Student: Which surface of the target, a YaeQ family protein from Gammaproteobacteria, does this 72-residue minibinder cover?

Target: MALTATLRKVRINISDLTRHYYQAHSLTVAQHPSETDIRLMVRLLAFMRHADEDLSFTKGLSTDDEPELWQKAPDGRIVLWVELGEPSVKRIKQALSRAEQVVVYSYGGRSAEEWWNKHKVELGQLPRLEIFHLAEPQPAQLGELCQRSMDLFATLQEEEIQLTDGSHSLDLQLTRWR

Starting binder: HMSEKERKKENMKEQIKLAPILTPLQMAAVFYENEIEANKDKPTAQDEINKVIVKVLQGQIDIVKAMLLALG

Folding the sequences together gives this model.
Amino acid sequence: MALTATLRKVRINISDLTRHYYQAHSLTVAQHPSETDIRLMVRLLAFMRHADEDLSFTKGLSTDDEPELWQKAPDGRIVLWVELGEPSVKRIKQALSRAEQVVVYSYGGRSAEEWWNKHKVELGQLPRLEIFHLAEPQPAQLGELCQRSMDLFATLQEEEIQLTDGSHSLDLQLTRWR
Amino acid sequence: HMSEKERKKENMKEQIKLAPILTPLQMAAVFYENEIEANKDKPTAQDEINKVIVKVLQGQIDIVKAMLLALG
Repeated sequence: MALTATLRKVRINISDLTRHYYQAHSLTVAQHPSETDIRLMVRLLAFMRHADEDLSFTKGLSTDDEPELWQKAPDGRIVLWVELGEPSVKRIKQALSRAEQVVVYSYGGRSAEEWWNKHKVELGQLPRLEIFHLAEPQPAQLGELCQRSMDLFATLQEEEIQLTDGSHSLDLQLTRWR
Repeated sequence: HMSEKERKKENMKEQIKLAPILTPLQMAAVFYENEIEANKDKPTAQDEINKVIVKVLQGQIDIVKAMLLALG
């Protein structure tokens, strides 16, 4: 049996009090066979925080020269480049050479913390870079919302996200590492 | 003469009070939209009522969004 991407239908209602952004998005998101439900939901969280009509999902895990998400200006400039997980410093530097802003969403426990501790001095010297971390148990809790079809309602203020699907509610807190 | 910083702070306080109204309205609208979709092959009289309910809810959502934006 060939492994194929799973299509997730997602409707996201965003109330962002920091950016004053109140829009709904209807998305079809492809989940790569190697992408966990947790990673998919972190991808959606990143989308919520940077939502814009010009923000798009890319091929992500199926290519090494594209981010998870990017926002492009009409002239093709990459305004925002979003990475998930524990990208190499080399990859982050390559993103910074191509994009005006780079944001990394790291998540999880020991592995993510070891990644940050290993690289924090070098990453801390880079301009135009933000790094956020979603600590345990929040990634697991977020992953439990993953369904083939999702209706999500998010209220965002700074690094806080209140997220519900109508049956479950999460109060998520990002930590700013950079 | 109130500073721009003080005015924005007062507006943020009002936005925090107002924003919790959006989610219940949006959830209700989505609930009725899903009911309409589930019955699309054999629509009932209730589905026509649900379409009107969705329209009313969307209007209320738009009003609250406009109030929030005016405060932003």

Tutor: Its two helices lie across a face made mostly of strands, with some loop residues. The structures and binding effects we discuss are a prediction model's presumably reasonable guesses, and none is measured.

Student: What does Val30Gly/Leu69Ala do to the binder?

Tutor: It is predicted to be very harmful. Val30, in helix 1, rests against the target's Asp151 and Phe153, and Leu69, in helix 2, against its Tyr22. The mutant cannot be placed reliably. Both mutations remove nonpolar surface, and glycine can loosen a helix, so either could be responsible.

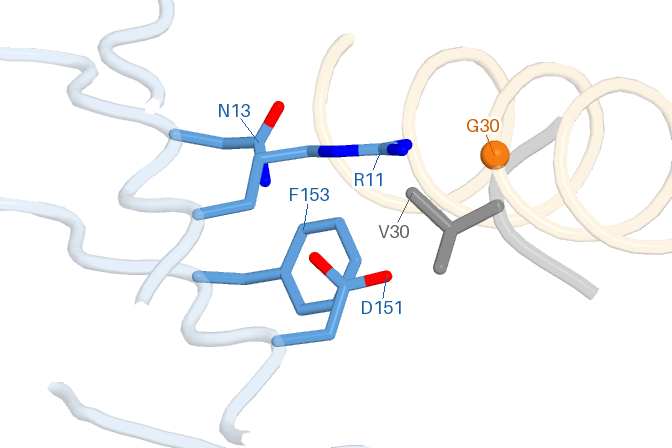
Val30Gly near target Arg11, Asn13, Asp151 and Phe153, with the old side chain gray, the new orange and target residues blue. Throughout, dashed lines are the polar contacts of just the one model drawn; the discussion ignores those that don't recur across predictions.

Student: And Gln15Ala?

Tutor: That mutant is predicted to bind more tightly and becomes the working design. Gln15, in helix 1, hydrogen bonds to target His20, whereas alanine only grazes target Leu17. Perhaps alanine's preference for helices outweighs the lost bond.

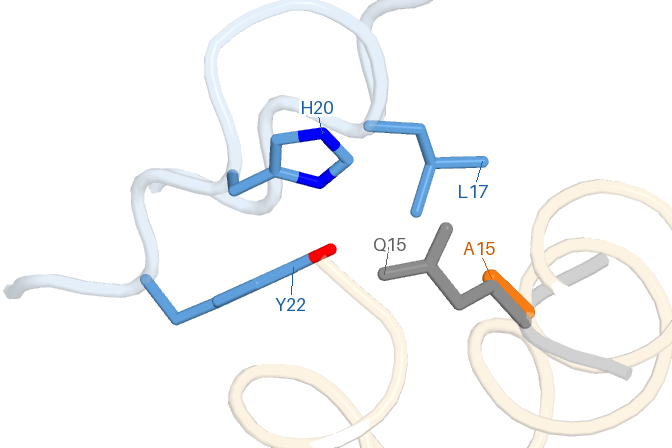
Gln15Ala with target Leu17, His20 and Tyr22.

Student: What about Leu68Glu?

Tutor: Much weaker binding is predicted. Leu68, in helix 2, lies against target Tyr22, and with glutamate the binder has no dependable placement. A charge probably suits that aromatic ring poorly.

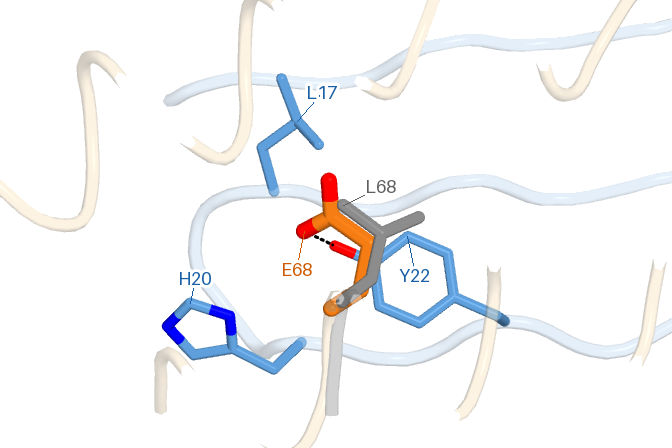
Leu68Glu beside target Leu17, His20 and Tyr22.

Student: How does Met12Thr/Leu68Trp fare?

Tutor: The pair is predicted to be very harmful. Met12, in helix 1, normally meets target Leu17, as Leu68 meets target Tyr22, but now the whole docking is uncertain. Threonine may be too short, tryptophan too bulky, or both.

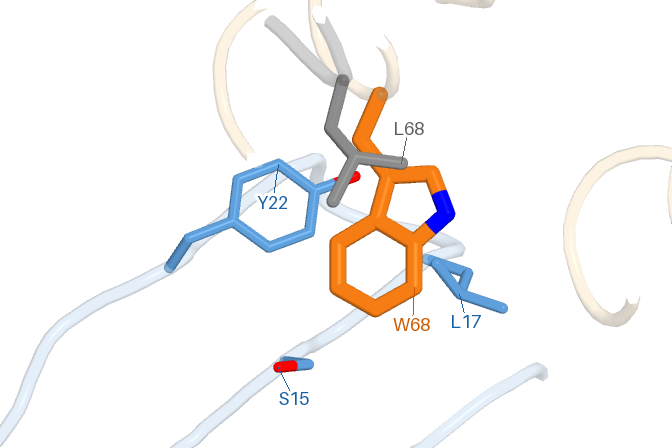
Leu68Trp with target Ser15, Leu17 and Tyr22.

Student: What happens with Glu33Ser?

Tutor: It is predicted to bind more weakly. Glu33, in helix 1, forms a salt bridge with target Arg11. Serine is short and neutral and makes no lasting contact, so the missing charge pair is the likely cost.

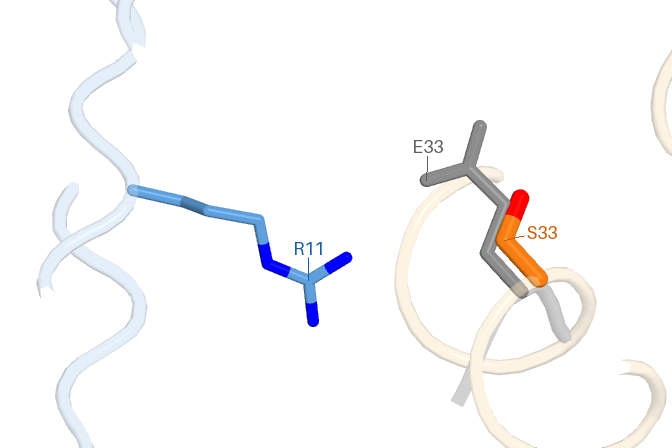
Glu33Ser beside target Arg11.

Student: And Met12Lys/Val30Thr?

Tutor: This is predicted to be harmful. Lys12 trades methionine's contact with target Leu17 for a salt bridge to target Glu158, while Thr30 keeps valine's partners, target Asp151 and Phe153. The new bridge may not repay the lost nonpolar contact, though this mutant alone cannot separate the two mutations.

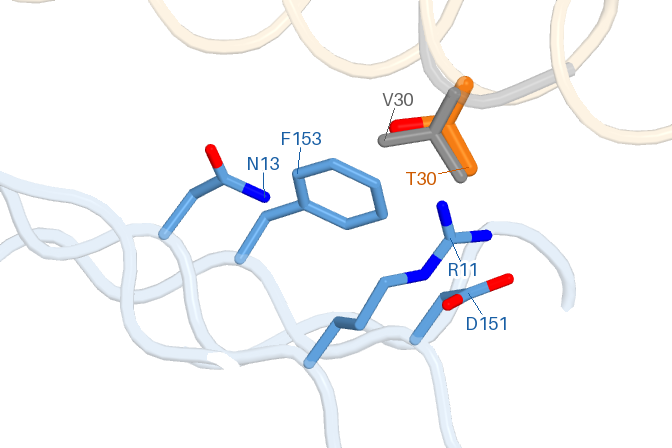
Val30Thr among target Arg11, Asn13, Asp151 and Phe153.

Student: What comes of Leu22Lys/Glu33Asp?

Tutor: The mutant is predicted to bind far more weakly, and it sits differently on the target. Leu22, in helix 1, brushes target Ser15 and Tyr22, and Glu33 pairs with target Arg11, but neither replacement holds a contact. Aspartate may lack the reach despite its charge, and lysine may be unwelcome at the interface's edge.

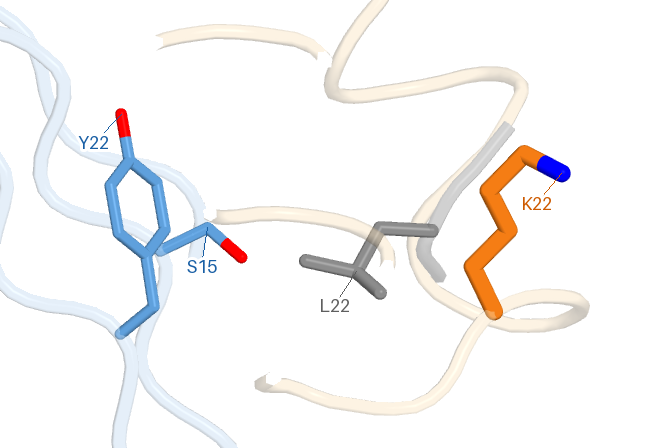
Leu22Lys near target Ser15 and Tyr22.

Student: How about Leu68Gly?

Tutor: It is predicted to be very harmful. The side chain that meets target Tyr22 is gone, and no trustworthy arrangement emerges. Alongside the glutamate and tryptophan mutants, this suggests that the position needs a medium-sized nonpolar residue, although glycine may also destabilize the helix.

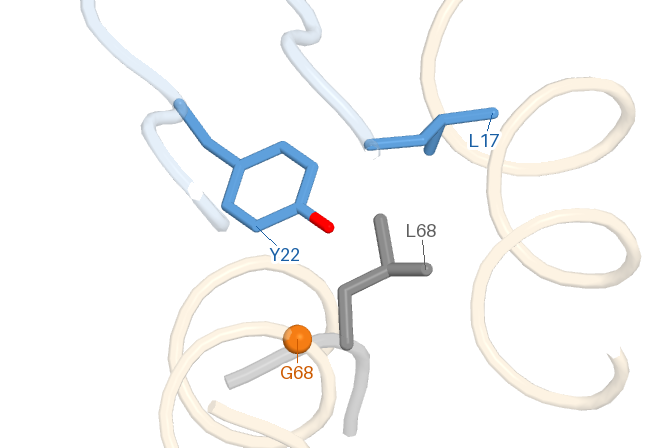
Leu68Gly with target Leu17 and Tyr22.

Student: What does Gln26Glu/Met27Ile do?

Tutor: Weaker binding is predicted. Both helix 1 positions keep their target partners: Asn13 and Phe153 for residue 26, Phe153 and Gly166 for residue 27. The contacts therefore don't explain it, though a new charge beside the phenylalanine ring could be costly.

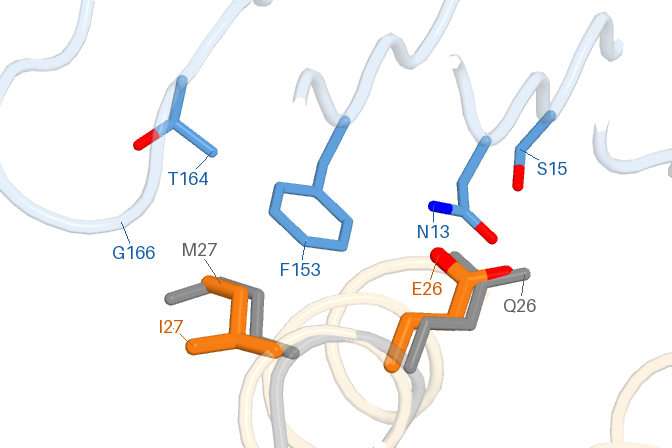
Gln26Glu/Met27Ile with target Asn13, Ser15, Phe153, Thr164 and Gly166.

Student: And Lys65Asp?

Tutor: That mutation is predicted to be very harmful. Either residue touches target Tyr22 from helix 2, so the difference may lie in the kind of contact. Lysine offers an aromatic ring a long hydrocarbon stem and a positive charge, and aspartate offers neither.

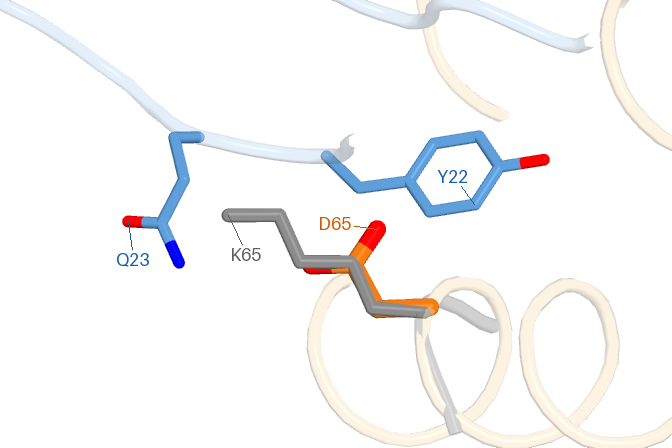
Lys65Asp beside target Tyr22 and Gln23.

Student: What about Lys5Glu/Met27Ile?

Tutor: The pair is predicted to be helpful and joins Gln15Ala in the working design. Residue 5, in helix 1, has no persistent target contact before or after. Ile27 retains target Phe153 and Gly166, while binder Thr23 loses its contact with that phenylalanine. Isoleucine might fit more snugly, or glutamate might stabilize the start of the helix, but neither can be credited alone.

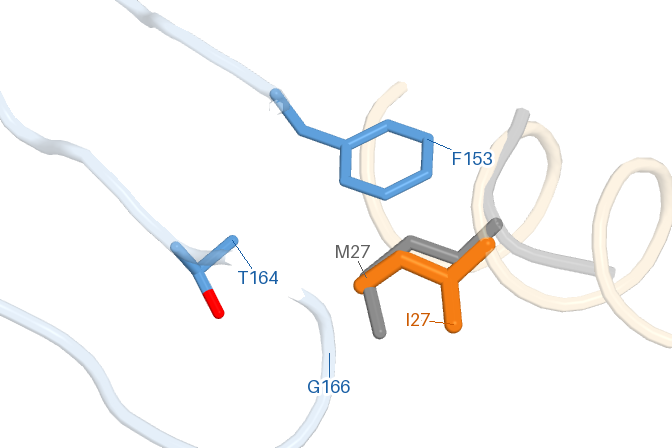
Met27Ile near target Phe153, Thr164 and Gly166.

Student: What does Val30Thr do by itself?

Tutor: It is predicted to be harmless, with no gain, so valine stays. Threonine has a similar branched shape and still meets target Asp151 and Phe153. This points to Met12Lys as the likelier problem in the earlier pair, though the working design has changed since.

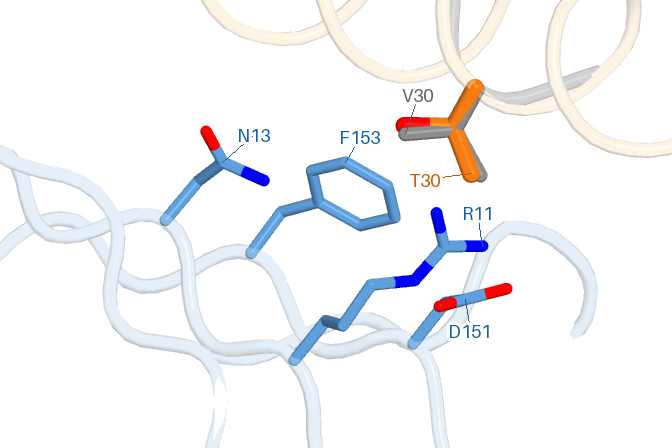
Val30Thr with target Arg11, Asn13, Asp151 and Phe153.

Student: And Glu33Trp?

Tutor: This mutant is predicted to bind more weakly. The salt bridge to target Arg11 gives way to a glancing touch. As with serine and aspartate, the side chain seems to lack glutamate's combination of charge and reach.

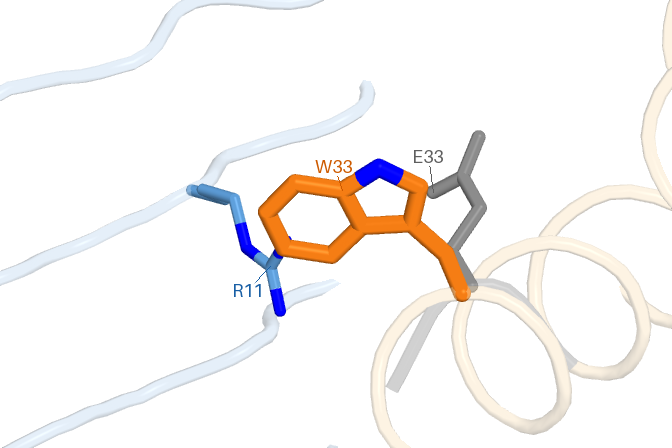
Glu33Trp beside target Arg11.

Student: How does Ile27Val fare?

Tutor: Predicted binding is essentially unchanged, and the working design keeps isoleucine. Valine still reaches target Phe153 and Gly166, so the extra carbon appears to matter little.

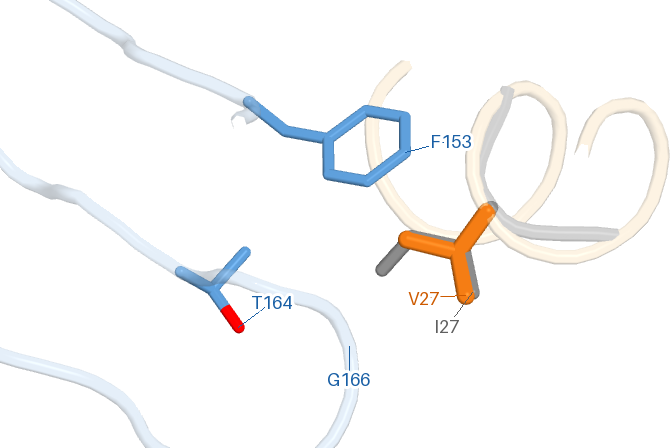
Ile27Val with target Phe153, Thr164 and Gly166.

Student: What about Pro24Ser?

Tutor: It is predicted to be helpful and is carried forward. Neither residue holds on to the target, and binder Ile16 loses its contact with target Gln157, so the contacts offer no explanation. Proline lacks a backbone amide hydrogen, and replacing it may ease strain in helix 1.

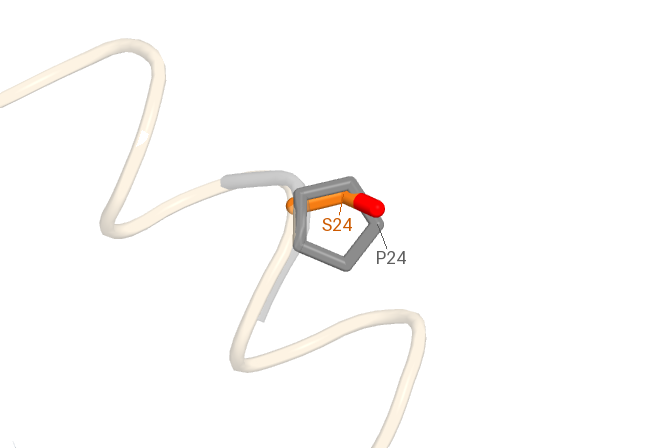
Pro24Ser, with no target residue close enough to draw.

Student: Which design ranks best overall?

Tutor: The one carrying Lys5Glu/Gln15Ala/Pro24Ser/Met27Ile. It is predicted to bind far more tightly than the start, with a confidently modelled interface.

Its sequence: HMSEEERKKENMKEAIKLAPILTSLQIAAVFYENEIEANKDKPTAQDEINKVIVKVLQGQIDIVKAMLLALG

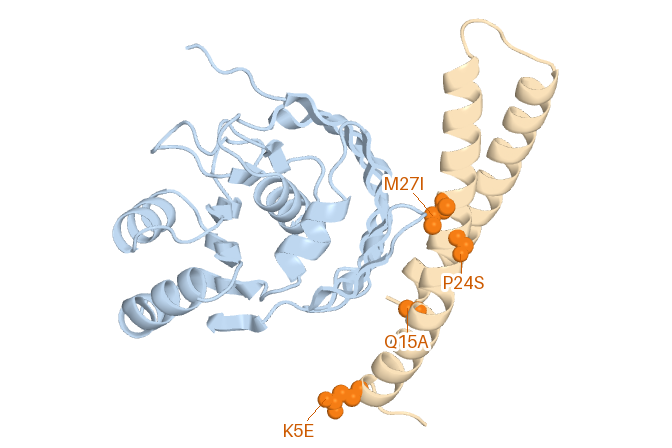
The final complex, with the target pale blue, the binder pale orange and side chains that differ from the start as orange spheres.

Student: So what does this target want from a binder?

Tutor: The predictions favor close packing around its Tyr22 and Phe153. In the binder's helix 2, Lys65, Leu68 and Leu69 cover the tyrosine, with the clearest evidence for a long lysine at 65 and a medium-sized nonpolar residue at 68. In helix 1, compact branched residues suit the phenylalanine: isoleucine or valine at 27, valine or threonine at 30. Nonpolar Met12 and Ala19 cover target Leu17.

Among the binder's polar residues, the predictions favor glutamate at 33 to reach target Arg11. In the best design, Asn34 also hydrogen bonds to target Arg11 and Asp151, and Gln26 to target Asn13. Alanine is preferred over glutamine at binder position 15, and serine over proline at 24. The changes to avoid, as modelled, are acidic residues at 65 or 68, glycine where a side chain covers an aromatic ring, and loss of the salt bridge at 33.